# Side-chain changes in an antibody Fv designed against a NifU domain protein

The target was a bacterial NIF system FeS cluster assembly NifU C-terminal domain-containing protein.

Target sequence: MIEKIEKALKEIRPSLQADGGDVEFVSVENGIVKVRLTGACGGCPMSQMTLKQGIEKFVKKAVPEILSVEAV

Starting Fv, with VH and VL each numbered sequentially: VH: EVQLQQSGAELVKPGASVKLSCKASGYTFTDSTMHWVKQRPGRGLEWIGRINAKDGALKYNLKFKSKATLTVDKPSSTAYMQLSSLTSEDSAVYYCARESNDPSDDYLYWGQGTTLTVSS VL: QAVVTQESALTTSPGETVTLTCRSSTGAITENFNVNWVQEKPRHLFTGLIGGITNRVPGVPARFSGSLIGNKAALTITGAQTEDEAIYFCALEIVTRLVFGGGTKLTVL

A model of the two together, with the target as the first chain:
């Protein structure tokens, strides 16, 4: 459900922004949510931990039917 | 039942290093993340950092990045925190707290704390 | 950097209902966040009370409940008891970090 995914991402963006990063929704296909990481977290080694253990964990809690969150 | 047994109290000299331990039982250690927390009187609780026991992924509070080193030993289900270049500011009670990697398990479970005293 | 704010002290009486609050500087605390409430008693006795904003840890007395009130997480003690005199911390999980409130000292007189 795109609306629920976007709501969840909107809820966590201020926390990411406080750490100097951000996230944008790109698409969802077959349960795979695609996002763009921006700011300090884009392309750095810690971006995968933020993506998988932060963003993905949060979005799965809000939208249990998704399979994963991946960066584009 | 989830249990975290922390190592005993430490009395150390300034400039030394210390390694604190947190032994876990009652759950699958590698399905969790261990947080470390500092408590000083009148200063509340300060988050030091976290380590994912499955893959070793780390995040530190920037304040503690050059002070603390977090590791895990999977075979013994034990998390470690090493504190380096100790000063009197490091005298505190240190806690480990377990968080499940499963988003449906929301509970933090706490160790009993380890008192560190840095005294000349 | 995120800041979590709690009342510094509250006083109640046995049998009364008291509510402690927990507010985040980064925005509203919604149902999708993980908030834990932790009780500290003397000799560093930390006991988890609530996880996931509303979920009582098994074994915790039913008088403790967690909720959302407006933009804040709340811990309510319905029918406070003298043994509930303690310091209460909220811990907000923000992405990959824990952020603690300053703690509320609850006095029961």
């Amino acid at each position: 459900m795109i609306e629920k995914i976007e709501k969840a991402l909107k809820e966590i963006r201020p926390s990411l922004q406080a750490d100097g990063g951000d996230v944008e929704f790109v698409s969802v296909e077959n349960g795979i949510v695609k996002v763009r990481l921006t700011g300090a977290c884009g392309g750095c080694p810690m971006s995968q931990m933020t993506l998988k253990q932060g963003i993905e964990k949060f979005v799965k809690k809000a939208v249990p039917e998704i399979l994963s969150v991946e960066a584009v | 039942e989830v249990q975290l047994q922390q190592s005993g109290a430490e009395l150390v000299k300034p400039g030394a290093s210390v390694k604190l331990s947190c032994k876990a039982s009652g759950y699958t250690f590698t399905d969790s993340t261990m947080h470390w927390v500092k408590q000083r009187p009148g200063r509340g609780l300060e988050w030091i950092g976290r380590i994912n026991a499955k893959d070793g992924a780390l995040k530190y509070n920037l304040k503690f990045k050059s002070k603390a080193t977090l590791t895990v030993d999977k075979p013994s289900s034990t998390a470690y925190m090493q504190l380096s270049s100790l000063t009197s500011e490091d005298s505190a009670v240190y806690y480990c707290a377990r968080e499940s990697n499963d988003p449906s398990d929301d509970y933090l479970y706490w160790g009993q704390g380890t008192t560190l005293t840095v005294s000349s | 950097q995120a800041v979590v704010t709690q009342e510094s002290a509250l006083t109640t009486s046995p049998g009364e209902t008291v509510t402690l609050t927990c507010r985040s500087s980064t925005g509203a605390i919604t149902e999708n966040f993980n908030v834990n409430w932790v009780q500290e008693k003397p000799r560093h006795l930390f006991t988890g009370l609530i996880g996931g904003i509303t979920n009582r840890v098994p074994g915790v007395p039913a008088r403790f409940s967690g909720s959302l009130i407006g933009n804040k997480a709340a811990l309510t003690i319905t029918g406070a008891q003298t043994e509930d005199e303690a310091i209460y911390f909220c811990a907000l999980e923000i992405v990959t970090r824990l952020v603690f409130g300053g703690g509320t000292k609850l006095t029961v007189l």

All structures and effects on binding were computed, and should be read as plausible estimates rather than measurements.

## VL p.Asn34Tyr + p.Ile94Leu

VL p.Asn34Tyr + p.Ile94Leu left predicted affinity about level with the starting design, which remained the reference. VL Asn34 had only grazed target Lys61, whereas tyrosine packed against target Lys57 and Lys61. VL Leu94 lay against target Ser15, as isoleucine had. The salt bridge from VH Asp106 to target Lys61 disappeared, possibly cancelling any benefit of the new packing.

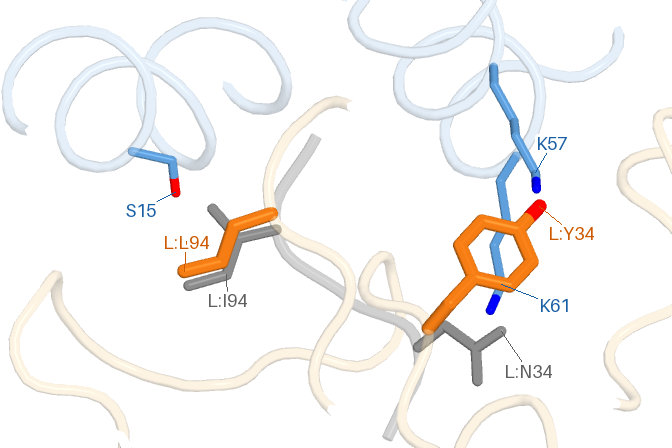
VL p.Asn34Tyr + p.Ile94Leu, with old side chains in gray, new ones in orange, and target Ser15, Lys57 and Lys61 in blue. Only one of the repeated predictions is pictured each time, with dashes for its possible hydrogen bonds; the text counts only contacts that most of the models share.

## VL p.Phe33Leu + p.Val95Leu

Predicted affinity decreased sharply with VL p.Phe33Leu + p.Val95Leu. In the reference, VL Phe33 rested against target Glu11 and Phe58 and had a backbone hydrogen bond with Lys61, while VL Val95 met target Leu16 and Gly54. The mutant could not be placed reliably on the target, so its contacts offered no explanation.

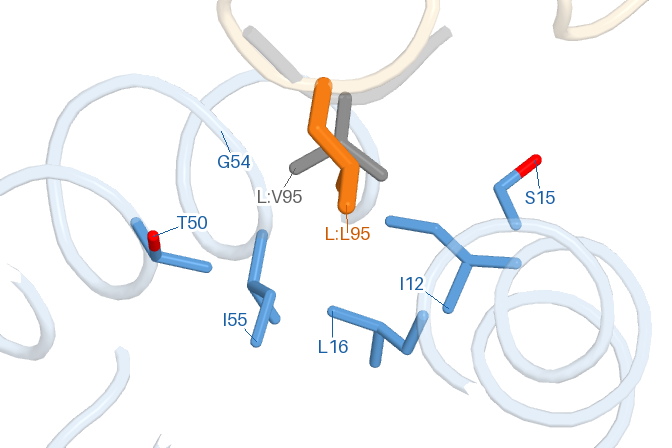
VL p.Val95Leu among target Ile12, Ser15, Leu16, Gly54 and Ile55.

## VH p.Gly56Asp + VL p.Phe33His

VH p.Gly56Asp + VL p.Phe33His made little difference to predicted affinity and was not retained. Neither residue at VH position 56 engaged the target steadily. VL His33 preserved the packing with target Phe58 and the backbone bond with Lys61, but not the packing with Glu11. VH Arg50 and Asn52 lost their hydrogen bonds to target Gln53. Histidine's flat ring may have been an adequate substitute for that of phenylalanine.

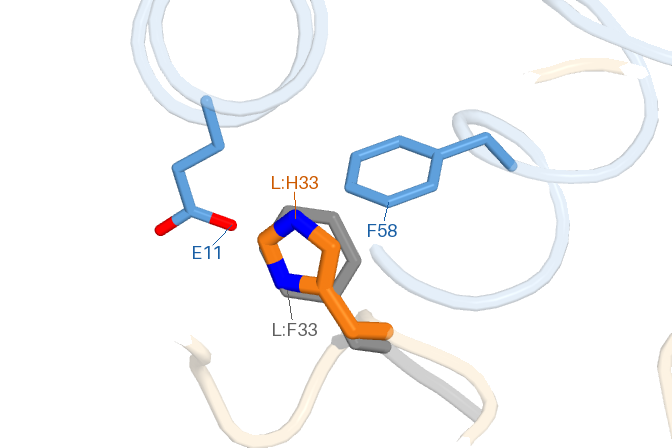
VL p.Phe33His beside target Glu11 and Phe58.

## VH p.Asp106Glu + VL p.Phe33Ile

A large decrease in predicted affinity followed VH p.Asp106Glu + VL p.Phe33Ile. No dependable structure emerged to show what became of the VH Asp106 salt bridge to target Lys61, or of the VL Phe33 contacts. Glutamate conserved the charge, so replacing a flat ring with a branched side chain beside target Phe58 seemed the likelier cause, although it was not tested alone.

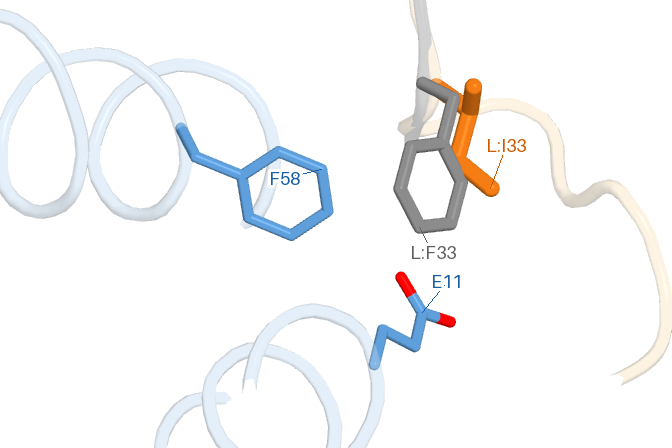
VL p.Phe33Ile with target Glu11 and Phe58.

## VH p.Asp55Val + p.Asp106Thr

With VH p.Asp55Val + p.Asp106Thr, predicted affinity was essentially unchanged, and the reference stood. VH position 55 remained at the edge of contact with target Gln53. Neutral VH Thr106 only brushed target Lys61, where aspartate had formed a salt bridge. That bridge therefore appeared dispensable here, perhaps because pairing charges also carries a cost in lost hydration.

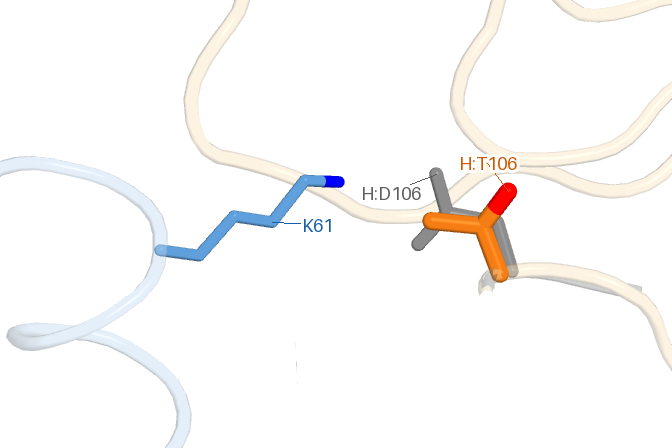
VH p.Asp106Thr near target Lys61.

## VH p.Arg50Lys + p.Ala57Val

The mutant VH p.Arg50Lys + p.Ala57Val roughly matched the reference in predicted affinity and did not replace it. VH Lys50 lay against target Met49 instead of hydrogen bonding to Gln53 as arginine had, and VH Val57 maintained alanine's contact with target Met49. VH Asn52 also lost its bond to target Gln53, again suggesting that polar bonds to this glutamine were expendable.

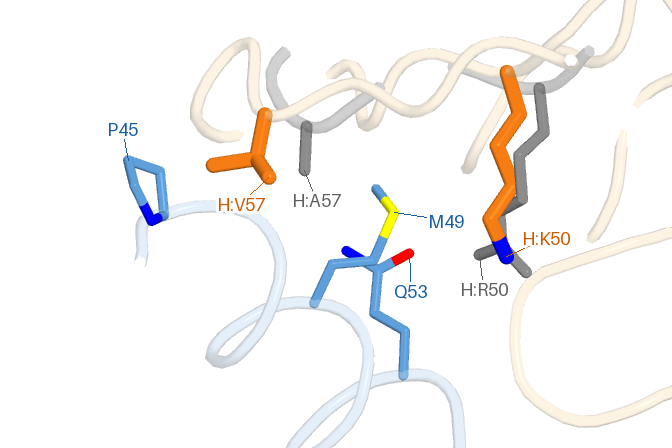
VH p.Arg50Lys + p.Ala57Val with target Pro45, Met49 and Gln53.

## VH p.Asp55Asn + p.Ala57Leu

Predicted affinity held steady with VH p.Asp55Asn + p.Ala57Leu, and neither change was kept. VH Asn55, like aspartate, scarcely reached target Gln53, and VH Leu57 met target Met49 as alanine had. The extra hydrophobic bulk found no new partner, which may explain the lack of effect.

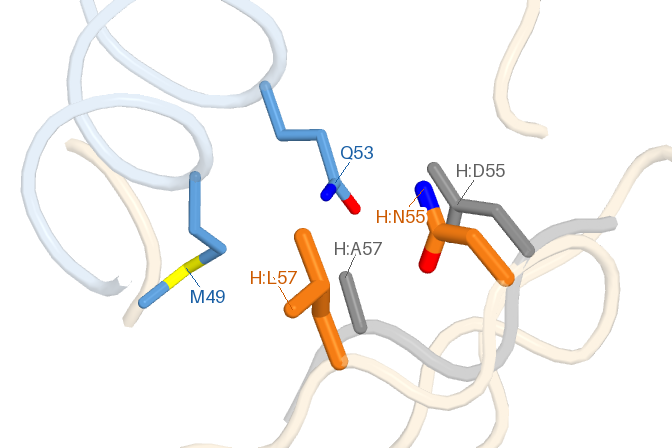
VH p.Asp55Asn + p.Ala57Leu near target Met49 and Gln53.

## VH p.Ala57Asn + VL p.Gly52Tyr + VL p.Ile94Ser

Together, VH p.Ala57Asn + VL p.Gly52Tyr + VL p.Ile94Ser decreased predicted affinity. VH Asn57 still met target Met49, and VL Tyr52 packed against target Lys61, which glycine had hardly reached. However, the small VL Ser94 gave up isoleucine's packing with target Ser15. VH Lys59 and VL Thr96 also came away from target Met49, and VH Pro103 from target Lys57. These scattered losses plausibly outweighed the gain.

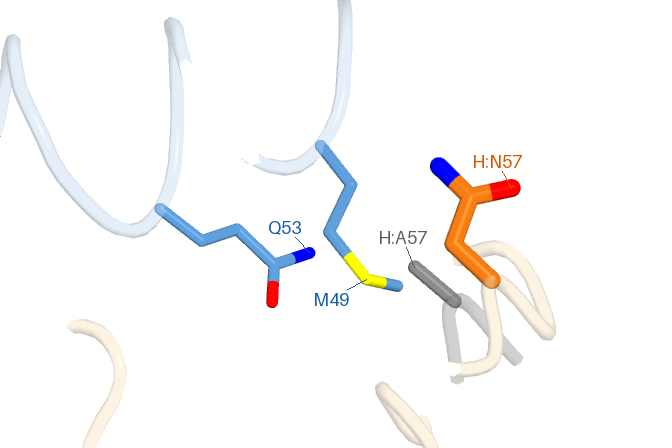
VH p.Ala57Asn beside target Met49 and Gln53.

## VH p.Leu58Ser + VL p.Thr96Arg

Predicted affinity decreased for VH p.Leu58Ser + VL p.Thr96Arg. VH position 58 was marginal to the interface before and after. VL Arg96 contacted target Gly54, whereas threonine had contacted Met49. VH Lys59 lost its packing with target Met49, and VH Asn52 disengaged from target Gln53. A new backbone hydrogen bond between VL Gln1 and target Ala18 apparently did not compensate. A long cationic side chain may have been ill suited so near target Lys57.

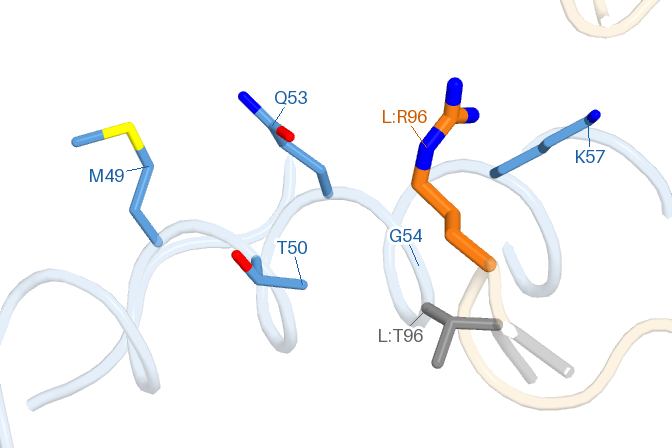
VL p.Thr96Arg among target Met49, Thr50, Gln53, Gly54 and Lys57.

## VH p.Pro103Glu + VL p.Phe33Tyr

VH p.Pro103Glu + VL p.Phe33Tyr decreased predicted affinity greatly. VH Glu103 kept proline's packing with target Lys57 but not with Lys61. VL Tyr33 stayed against target Phe58 and hydrogen bonded to Glu11, but lacked the backbone bond with Lys61. VH Ser100 lost its backbone bond with target Lys57, and VH Asn52 left target Gln53. Removing proline may have loosened CDR-H3, or the added hydroxyl may have shifted CDR-L1.

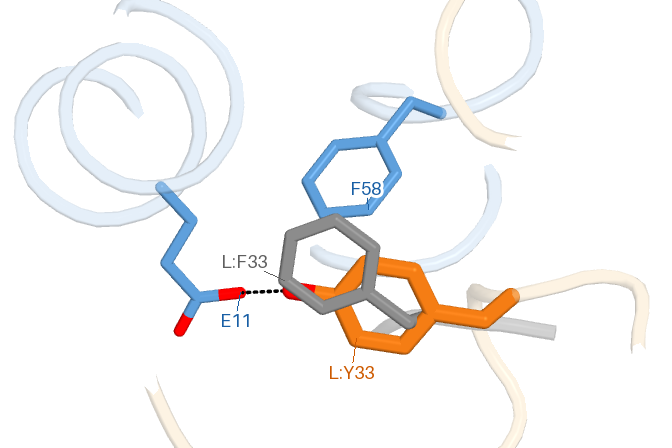
VL p.Phe33Tyr next to target Glu11 and Phe58.

## VH p.Arg50His + VH p.Asp55Glu + VL p.Thr30Val

No appreciable shift in predicted affinity accompanied VH p.Arg50His + VH p.Asp55Glu + VL p.Thr30Val, so the reference was retained. VH His50 packed against target Met49, VH Glu55 had no stable partner, and the hydrogen bonds to target Gln53 vanished. VL Val30 still touched target Glu11 but lacked threonine's hydroxyl to bond with it, and VL Asn32 lost its bond there too. New hydrogen bonds, from VL Asn32 to target Lys61 and VL Thr96 to target Asp19, may have restored the balance.

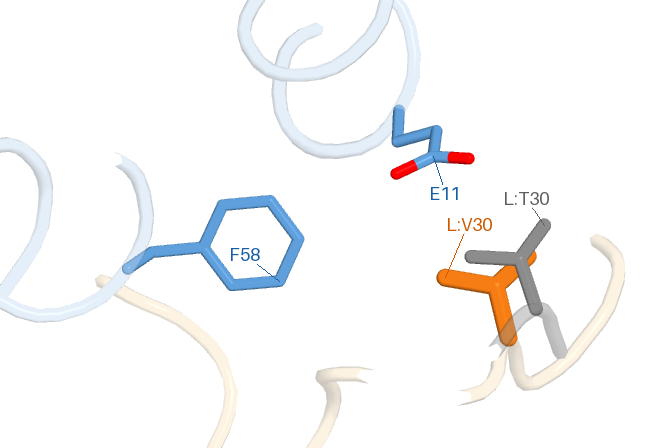
VL p.Thr30Val with target Glu11 and Phe58.

## VH p.Glu99Asp + VH p.Asp106Glu + VL p.Ile94Tyr

Predicted affinity increased with VH p.Glu99Asp + VH p.Asp106Glu + VL p.Ile94Tyr, and this mutant became the reference. The shorter VH Asp99 preserved the salt bridge to target Lys57. The longer VH Glu106 kept the bridge to target Lys61 and also packed against it, while VL Tyr94 took over the contact with target Ser15. Better-matched acid lengths or the broad ring could have helped. That VH Glu106 was accommodated here also pointed to VL Ile33 as the problem in their earlier pairing.

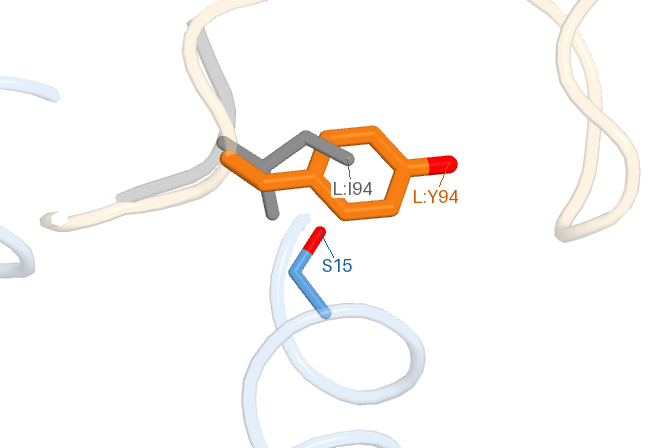
VL p.Ile94Tyr beside target Ser15.

## VH p.Ala53Pro + p.Leu58Met

VH p.Ala53Pro + p.Leu58Met increased predicted affinity, and both changes joined the reference. Their own contacts did not explain this: VH position 53 still had no steady partner, and VH position 58 still only skimmed target Met46 and Met49. Nearby, VH Arg50 gained packing with target Met49 as VH Ala57 lost it, and VH Lys59 reached target Met46. An indirect adjustment of CDR-H2 was one possible cause.

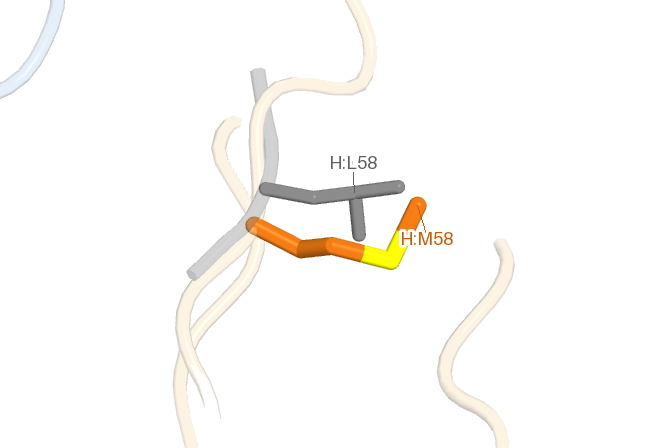
VH p.Leu58Met, with no target residue near enough to be drawn.

## VH p.Asn52His + VL p.Glu31Asn

For VH p.Asn52His + VL p.Glu31Asn, predicted affinity decreased steeply. Both original residues made only glancing contacts in the current reference. VH His52 packed against target Gln53, while VL Asn31 stayed near target Lys61 but no longer approached Lys7. Packing was lost between VH Pro103 and target Lys57 and between VL Phe33 and target Glu11, as was a backbone bond between VL Tyr94 and target Ser15. Removing a negative charge near the lysines, or a shift imposed by histidine, might have been responsible.

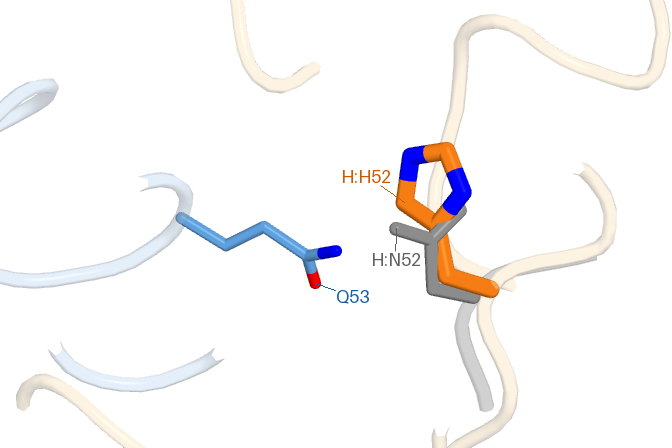
VH p.Asn52His next to target Gln53.

## VL p.Glu93Tyr + p.Arg97Tyr

A decrease in predicted affinity came with VL p.Glu93Tyr + p.Arg97Tyr. In the reference, VL Glu93 formed a salt bridge with target Lys57, and VL Arg97 with target Asp19. VL Tyr93 found no lasting contact, and VL Tyr97 merely rested against the aspartate. Added packing with target Leu16 and Met49 was seemingly a poor exchange for complementary charges.

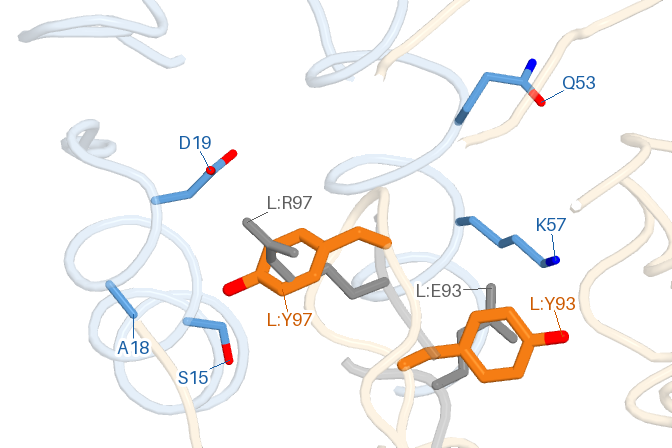
VL p.Glu93Tyr + p.Arg97Tyr with target Ser15, Ala18, Asp19, Gln53 and Lys57.

## VL p.Glu93Asp + p.Val95Met

VL p.Glu93Asp + p.Val95Met decreased predicted affinity. The shorter VL Asp93 no longer formed the salt bridge to target Lys57. VL Met95 kept valine's contacts with target Ile12, Ser15 and Gly54 and added Leu16 and Phe58, while VL Tyr94 lost its backbone bond with target Ser15. The acid's reduced reach, crowding by methionine, or both may have outweighed the wider packing.

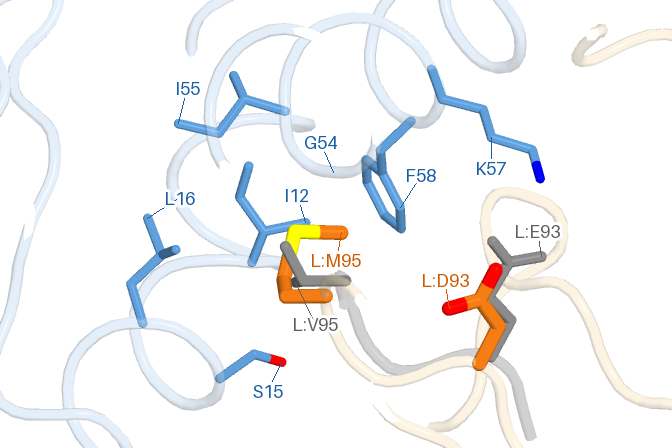
VL p.Glu93Asp + p.Val95Met among target Ile12, Ser15, Leu16, Gly54, Lys57 and Phe58.

## VL p.Gly52Phe + p.Tyr94Asn

Predicted affinity decreased with VL p.Gly52Phe + p.Tyr94Asn. VL Asn94 retained tyrosine's packing and backbone bond with target Ser15. VL Phe52 packed against target Lys61, which glycine had only approached, but that lysine lost its packing with VH Glu106 and its backbone bond with VL Phe33. The new ring may have competed with existing partners, although the smaller side chain at VL position 94 could also have mattered.

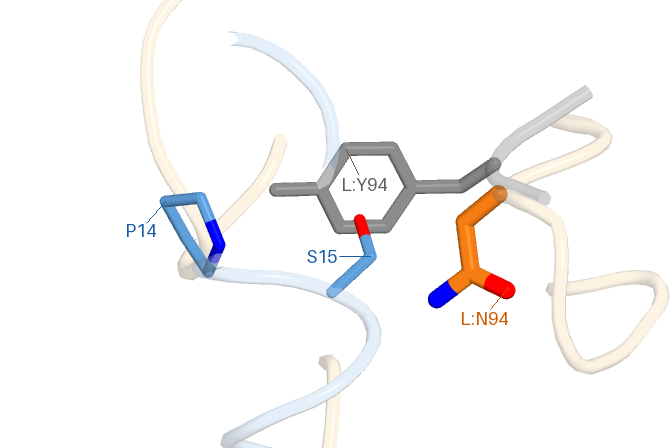
VL p.Tyr94Asn beside target Pro14 and Ser15.

## VL p.Thr30Ser + p.Val95Gly

With VL p.Thr30Ser + p.Val95Gly, predicted affinity increased, and both changes were kept. VL Ser30 preserved the hydrogen bond to target Glu11 without threonine's packing. VL Gly95 gave up valine's contacts with target Ile12, Ser15 and Gly54, and formed a backbone bond with Ser15 as VL Tyr94 lost its own. VL Thr96 regained packing with target Met49. Glycine's small size and flexibility may have let CDR-L3 settle more comfortably against the target helices, though its effect was not isolated.

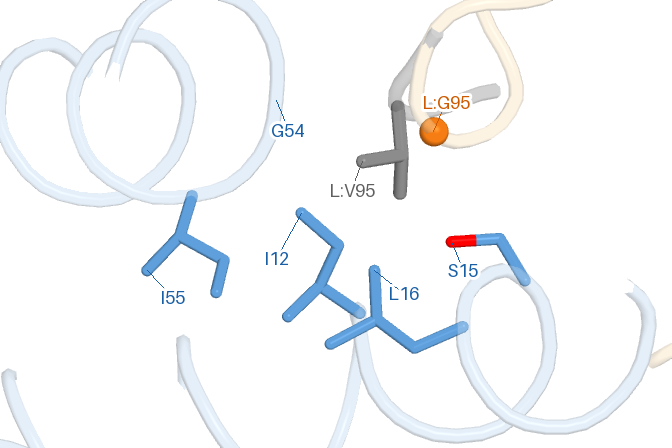
VL p.Val95Gly among target Ile12, Ser15, Leu16, Gly54 and Ile55.

## The resulting design and what the predictions favored

The best design combined VH p.Ala53Pro + p.Leu58Met + p.Glu99Asp + p.Asp106Glu with VL p.Thr30Ser + p.Ile94Tyr + p.Val95Gly. Its predicted affinity was far above that of the starting Fv, and its interface was modelled with confidence.

Final sequence: VH: EVQLQQSGAELVKPGASVKLSCKASGYTFTDSTMHWVKQRPGRGLEWIGRINPKDGAMKYNLKFKSKATLTVDKPSSTAYMQLSSLTSEDSAVYYCARDSNDPSDEYLYWGQGTTLTVSS VL: QAVVTQESALTTSPGETVTLTCRSSTGAISENFNVNWVQEKPRHLFTGLIGGITNRVPGVPARFSGSLIGNKAALTITGAQTEDEAIYFCALEYGTRLVFGGGTKLTVL

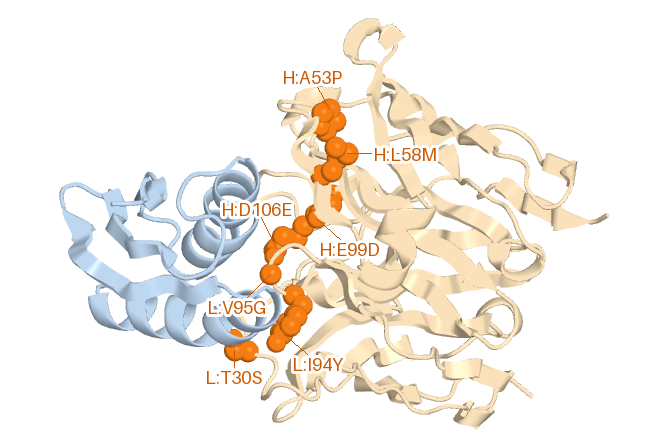
The whole final complex, with the target in pale blue, the binder in pale orange and side chains that differ from the start as orange spheres.

The predictions favored a binder that complemented the charges on the target's helices. VH Asp99 and VL Glu93 paired with target Lys57, VH Glu106 with target Lys61, and VL Glu31 with target Lys7, while VH Lys59 and VL Arg97 met target Asp19. The small polar VL Ser30 and Asn32 bonded to target Glu11. Favored packing placed VL Phe33 against target Phe58, VH Pro103 against target Lys57, VL Tyr94 against target Ser15 and VL Thr96 against target Met49, with glycine at VL position 95. Histidine was tolerated at VL position 33, and several side chains at VH positions 50, 55 and 57.

Because changes came in groups, the choices to avoid remained inferences. Predicted affinity decreased in mutants with an aliphatic residue or tyrosine at VL position 33, an aromatic ring at VL position 52, a small polar residue at VL position 94, a side chain larger than valine at VL position 95, or arginine at VL position 96. It also decreased in those that replaced VH Asn52 or Pro103, or VL Glu31, Glu93 or Arg97. Overall, the predictions favored preserving charge pairs and the fit of the loops over adding bulk for extra contact.